Minibinder variants against a cyclic phosphodiesterase-like protein from Kiritimatiellota

Target sequence: MKPFAYSIWLMPCAEQRTELEQIIRELSVRCRAPLFIPHTTLCSGIWSKSEEDLRDAFERLAAQTAPVELDVRGIDWTDHWNSFFFLRLRGAEDLFQRAASCIERSHLSEVGSHLSLLYRFNPEGLDREALRQELVGRLPPCIRFDSVALVRPLTGLWEDVDQWKILLSADLTG

Starting binder: GIEEAFELIEELEEAGEEDEFGIFNQIMQILFDLVQELDEDDLSEEEAELQDEIDEAIDELDNNPNAQPFFYV

Computed backbone of the complex, before any changes:
């Protein structure tokens, strides 16, 4: 099967992943939105004619990249479905550009580096400023990313993000 | 099939903000299903033509400002 709509995710270190998973779970239950794995996307919407070439590029990327630490600049949002409520991050800009250059037919984020906390599934009546205030004391000052994941969608439907599969995971060893 | 995907891409260009996500999802579902028809290693002539059409559809989506927000997850 040819890779379609694949993503490459930076994965938080285990300690911070656990903390972020708890926040995402709480929001998912409260707001009736899908769960998903905490991540910062390096590139997404990947269309590749060769899964083997994509896997090779993914492994080279991981081998050439050291763990990175991105600064948490607060919570922000748009009204788009996929940038609805997120941690705004700063740092490692060269990594994001290198991934975009190395991975066939991939996209960069319009909002910049971020880690989503909630996707827009049931927005009616939701007060994002109130949610931000509840979370402000729980945010780490930075997030350390020590691995990457190659992710395949289950269907073409965006709302099935909770069912997307990690095909490969690799430590950042560069 | 693929003709419906192109029609929906054109519709997406003219859609209001409330309709964009739904139309985008329909396009992606169609393209996802069509990609499942392709053999990874040995494309027939018909499959090669379909792959070329999928490439063209993705190029049109890449250039569609109403699609751009939805690629990045």
């Amino acid at each position: 099967m040819k890779p379609f709509a694949y993503s490459i995710w930076l994965m938080p270190c285990a300690e911070q992943r656990t903390e972020l998973e708890q926040i995402i779970r709480e929001l998912s239950v409260r707001c009736r939105a899908p769960l998903f794995i905490p991540h910062t996307t390096l590139c997404s919407g990947i269309w590749s004619k060769s899964e083997e070439d994509l896997r090779d590029a993914f492994e080279r990327l991981a081998a050439q990249t050291a763990p990175v630490e991105l600064d948490v600049r607060g919570i922000d949002w748009t009204d788009h479905w996929n940038s609805f409520f997120f941690l705004r991050l700063r740092g490692a800009e060269d990594l994001f550009q290198r991934a975009a250059s190395c991975i066939e037919r991939s996209h960069l984020s319009e909002v910049g580096s971020h880690l989503s906390l909630l996707y827009r599934f049931n927005p009616e009546g939701l007060d994002r400023e109130a949610l931000r205030q509840e979370l402000v004391g729980r945010l780490p000052p930075c997030i350390r990313f020590d691995s990457v994941a190659l992710v395949r969608p289950l269907t073409g439907l965006w709302e099935d993000v909770d069912q997307w599969k990690i095909l490969l995971s690799a430590d950042l060893t560069g | 099939g693929i003709e419906e995907a192109f029609e929906l891409i054109e519709e997406l260009e003219e859609a209001g903000e409330e309709d964009e996500f739904g139309i985008f999802n329909q396009i992606m579902q169609i393209l996802f299903d069509l990609v499942q028809e392709l053999d990874e290693d040995d494309l027939s002539e018909e499959e090669a033509e379909l792959q070329d059409e999928i490439d063209e559809a993705i190029d049109e989506l890449d250039n569609n400002p109403n699609a751009q927000p939805f690629f990045y997850v």

All structures and binding outcomes here are computer predictions, not measurements.

1. The first mutant changes the binder's N to Q at position 25, Q to E at 29, F to W at 32 and I to V at 58. It is predicted to be deleterious. In helix 2, Q25 lacks the hydrogen bonds N25 makes to target W158 and E159, and the larger W32 trades target P153 for R152. E29 still lies against target L157. In helix 3, V58 keeps target W47 but loses F4 and R105. The starting design remains the running best.

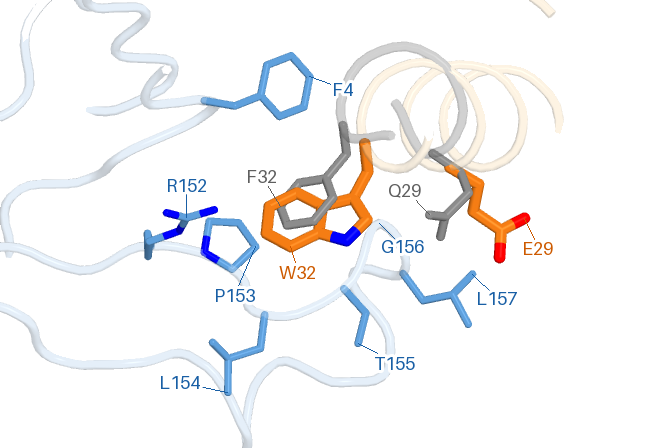
F to W at 32 and Q to E at 29 beside target F4 and R152 to L157, with old side chains gray, new ones orange and target residues blue. Only one of the repeated predictions is pictured each time, with dashes for its possible hydrogen bonds; the description keeps to bonds found in a majority of the models.

2. N to Q at position 25 and I to V at 58 now come with Q to R at 68 and P to Y at 69. The calculation favors this mutant, which becomes the running best. Here Q25 hydrogen-bonds to the backbone of target W158 and E159. In the binder's tail, Y69 adds packing on target E110, while R68 only grazes the surface. Since Q25 and V58 are tolerated here, the earlier loss may stem from E29 or W32.

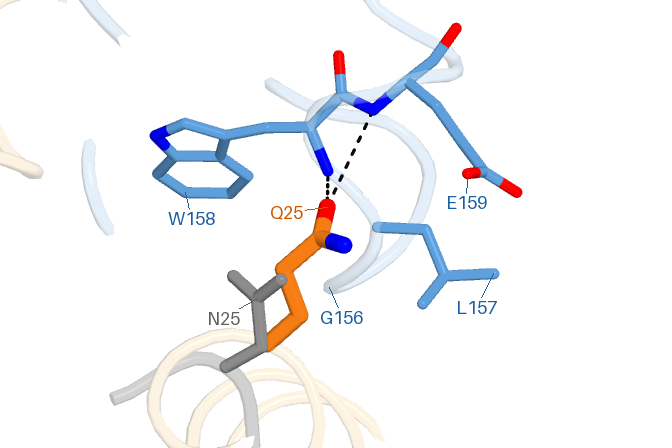
N to Q at 25, with target G156, L157, W158 and E159.

3. Replacing Q with N at position 29 and V with W at 35 is predicted to be deleterious. The shorter N29 loses the hydrogen bond to the backbone of target G156. W35 extends from target F4 to M1 and K2, but the added contact evidently does not make up for whatever this pair costs.

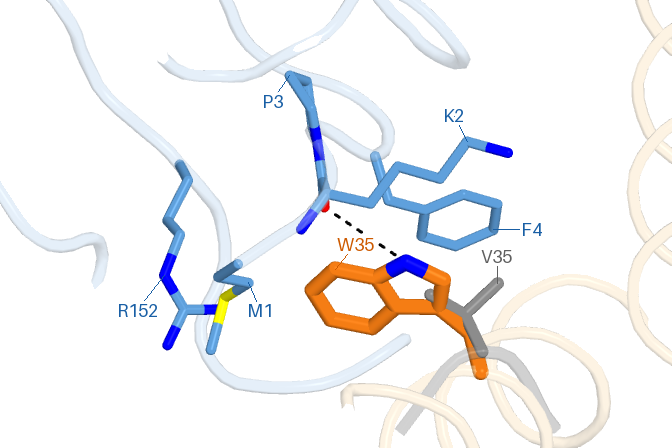
V to W at 35, with target M1 to F4.

4. E to H at position 40 with F to A at 71 is disfavored by the calculation. E40, in a binder loop, hydrogen-bonds to the backbone of target M1 and K2, whereas H40 makes no lasting contact. A71 keeps the backbone bond to target S44 but has no ring to cover G45, W47 and H107. Either loss could explain the result.

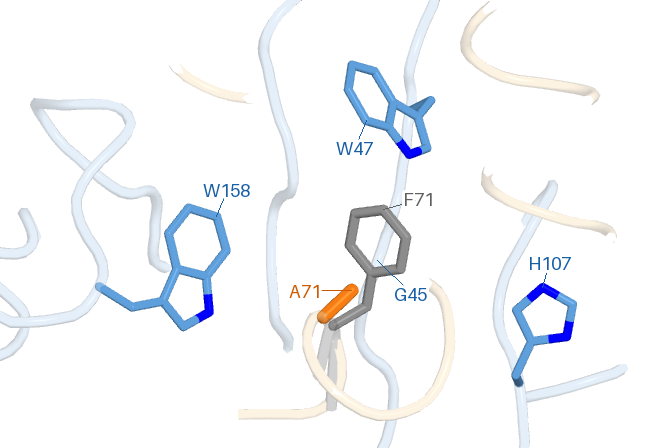
F to A at 71, with target G45, W47 and H107.

5. This mutant carries F to R at position 21, M to H at 28, D to N at 62 and F to Y at 71. It is predicted to be strongly deleterious. R21 gains a salt bridge to target E159 but gives up packing on W158. H28 adds contact with target A5, N62 exchanges a salt bridge to target R105 for a hydrogen bond to H107, and Y71 loses target W47 and H107. The new polar contacts may be poor compensation for the lost aromatic packing.

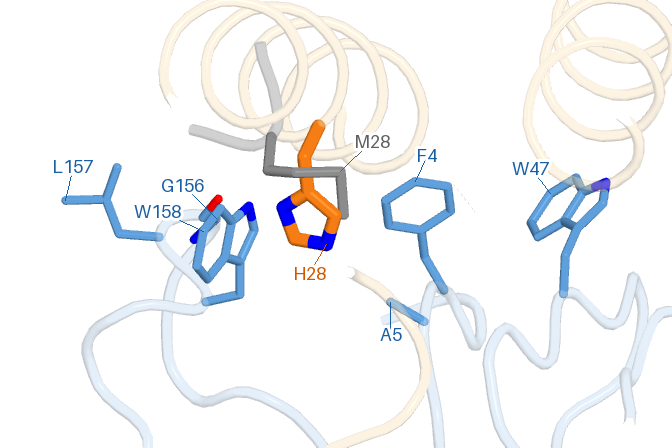
M to H at 28, with target F4, A5, G156 and W158.

6. Q to Y at position 25, F to D at 32, E to S at 40 and Y to F at 72 are heavily disfavored together. The binder shifts on the target. D32 leaves the patch formed by target F4 and P153 to T155, a largely nonpolar site ill suited to a charge, and Y25 moves onto part of it. S40 disengages. F72 loses the hydrogen bond to target T41 and nearly all the packing of Y72, though the shift obscures which replacement is responsible.

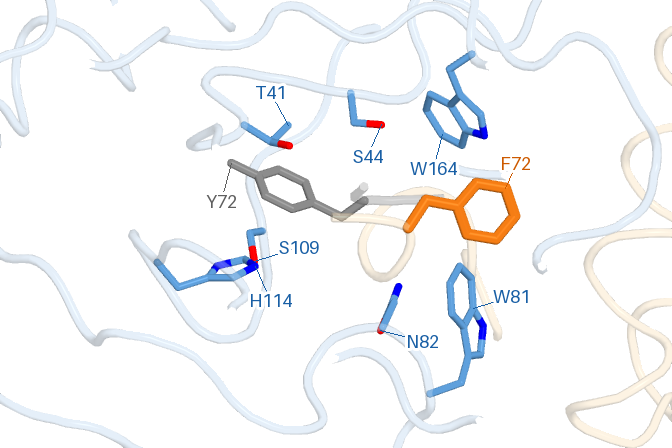
Y to F at 72, with target T41, S44, N82, S109 and H114.

7. The calculation disfavors F to Y at position 24 combined with E to D at 40. Y24 rests on target W158 as F24 does. D40 keeps the charge but loses steady contact with target M1 and K2, so side-chain reach may matter here.

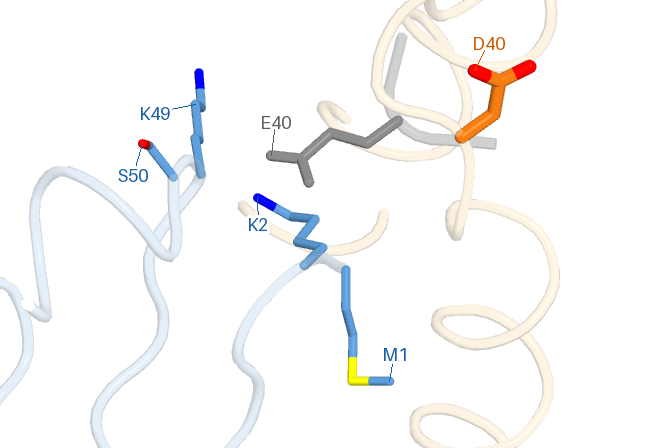
E to D at 40, with target M1 and K2.

8. E to A at position 20, Y to P at 69 and Y to S at 72 are predicted to be beneficial, and all pass into the running best. Position 20 has no stable target contact before or after, and the restored P69 keeps the contacts of Y69. S72 sheds most of the tyrosine's packing but still touches target S109, and its backbone bonds to S44 and N82. A large ring is apparently unnecessary here, although the contacts do not clearly explain the gain.

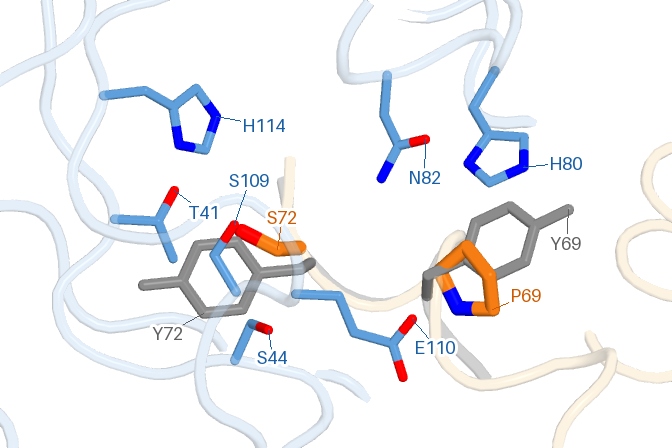
Y to S at 72 and Y to P at 69, with target T41, S44, H80, N82, S109 and E110.

9. A strongly deleterious effect is predicted for M to W at position 28 with D to N at 62. N62 meets target H107 just as D62 now does. W28 adds target A5 and G156, but binder F21 and Q25 lose their contacts with target W158. The bulky indole may be disturbing the seating of helix 2.

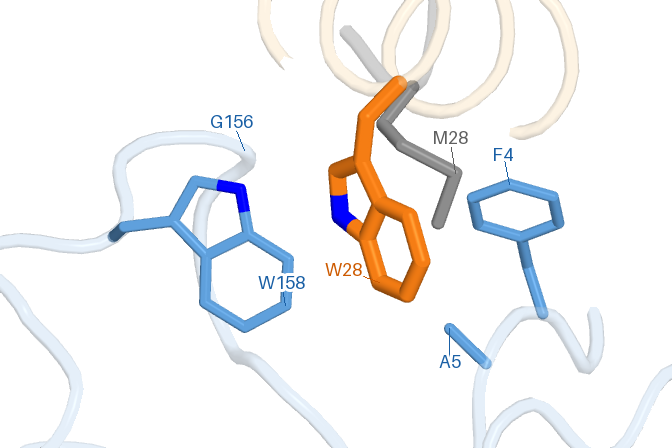
M to W at 28, with target F4, A5, G156 and W158.

10. L to Y at position 31, D to T at 55 and V to I at 73 make a mutant that the calculation strongly disfavors. Y31 moves from target F4 to W47. T55 loses the hydrogen bond to target W47 and the salt bridge to K49. I73 packs against the same aromatic target residues as V73, which makes the other replacements likelier causes.

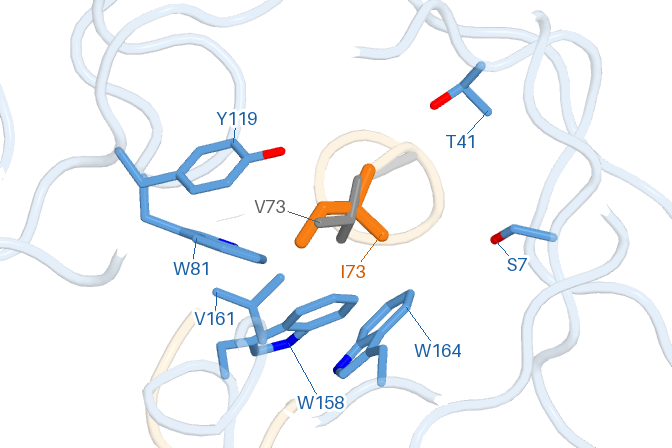
V to I at 73, with target W81, Y119, W158 and W164.

11. F to M at position 32, I to L at 54 and P to Y at 69 are predicted to be neutral, so none is carried forward. M32 preserves packing on target F4, P153 and T155, suggesting that a flexible hydrophobic chain can stand in for the ring. L54 only brushes target W47, which I54 packs against, and Y69 reproduces the contacts of P69.

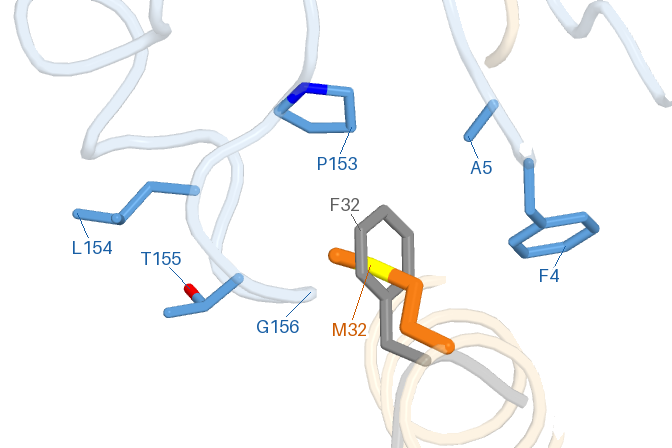
F to M at 32, with target F4 and P153 to G156.

12. The calculation heavily disfavors M to F at position 28, S to G at 72 and V to W at 73. F28 loses target W158 and, like H28 and W28, reaches A5, hinting that rings fit this site poorly. G72 loses target N82 and S109, and may leave the tail too flexible. W73 gives up target W81 and Y119, perhaps being too large to sit where valine does.

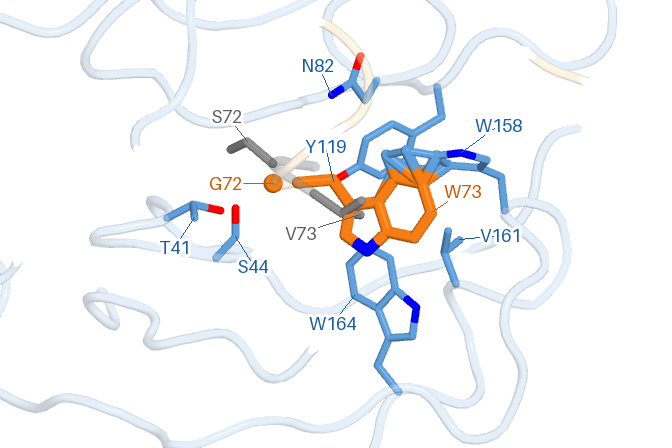
V to W at 73 and S to G at 72, with target S44, N82, Y119, W158 and W164.

13. I to L at position 54 with D to G at 62 is predicted to be beneficial and becomes the running best. Both helix 3 replacements reduce direct contact, L54 with target W47 and G62 with target H107. Elsewhere, binder S72 gains a hydrogen bond to target T41, and binder V73 trades target W81 for V161. Removing the side chain at 62 may let the tail settle better, but its effect is not isolated.

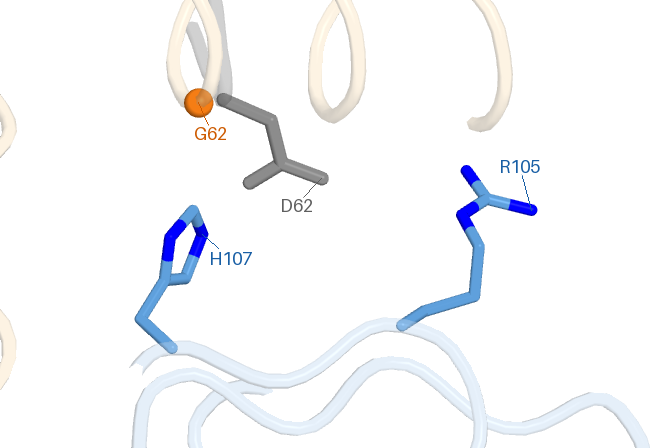
D to G at 62, with target R105 and H107.

14. V to I at position 35, Q to R at 51, D to P at 55 and S to R at 72 are predicted to be strongly deleterious. No reliable binding arrangement emerges, so the new contacts cannot be read. Proline could distort helix 3 and cannot replace the salt bridge from D55 to target R105. R51 puts a positive charge where Q51 meets target K2, and R72 may crowd the serine's site by target T41.

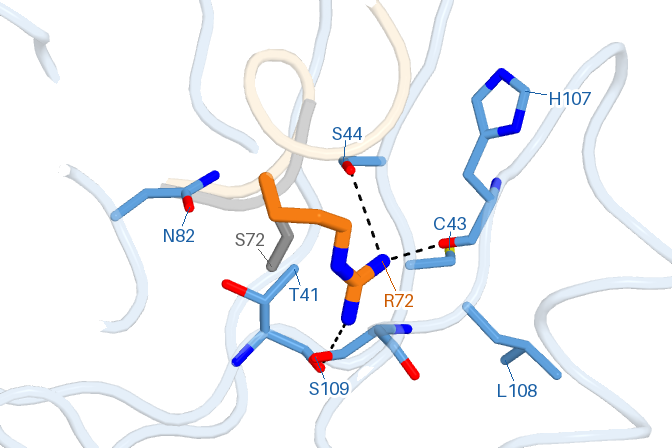
S to R at 72, with target T41, S44, N82 and S109.

15. F to L at position 21, Q to N at 25, E to D at 40 and Q to H at 51 are strongly disfavored by the calculation. L21 and N25 both lose target W158, although N25 bonds to E159. H51 touches target K2 and W47 but lacks the hydrogen bond to K2. D40 keeps its hold on target M1 this time, so lost reach cannot be the whole explanation for the poor showing of aspartate mutants.

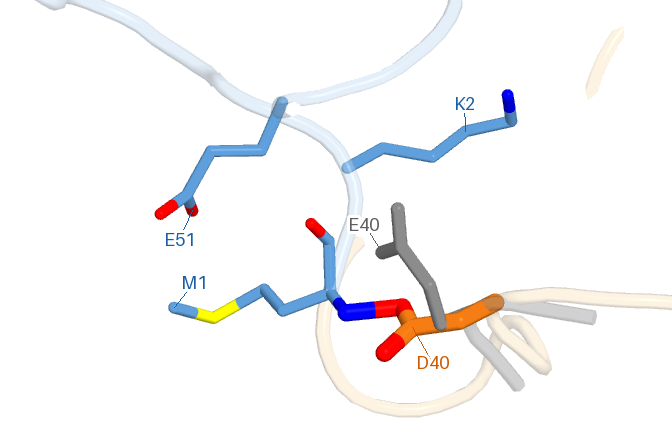
E to D at 40, with target M1 and K2.

The overall best is mutant 13, predicted to bind far better than the start. It carries A20, Q25, L54, V58, G62, R68 and S72.

Final binder: GIEEAFELIEELEEAGEEDAFGIFQQIMQILFDLVQELDEDDLSEEEAELQDELDEAVDELGNNPNARPFFSV

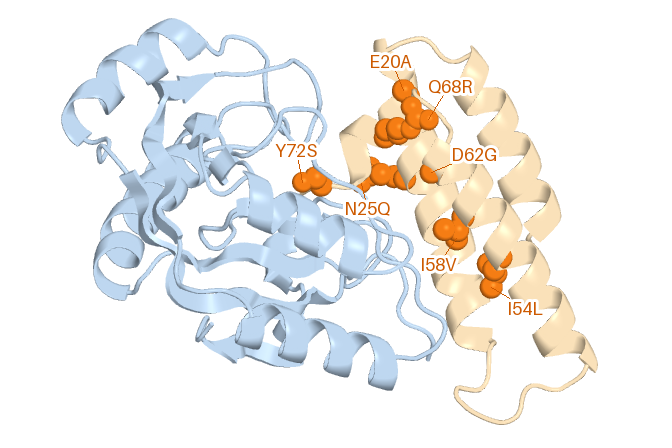
The final complex, with the target pale blue, the binder pale orange and side chains that differ from the start as orange spheres.

Since replacements always come in groups, preferences at single positions are inferences. On binder helix 2, the predictions favor moderately sized hydrophobic side chains over target F4 and W158: F21, F24, M28, L31, F or M at 32, and V35. Beside them, Q25 and Q29 bond to the target backbone at W158 and G156. Further along, the favored binder residues are E40 and Q51 at target M1 and K2, with acidic D55 and D59 facing target R105 and D55 also bonding to W47. Position 62 needs no side chain.

The binder's tail is held by backbone hydrogen bonds to target H39, T41, S44, N82 and W158. Here the predictions favor P or Y at 69, F at 71, a small hydroxyl-bearing serine at 72, and a compact valine at 73 against target Y119, W158, V161 and W164. They disfavor mutants with rings at 28, tryptophan at 32, 35 or 73, an acid at 32, glycine, phenylalanine or arginine at 72, or any tested replacement of F21, E40, D55 or F71.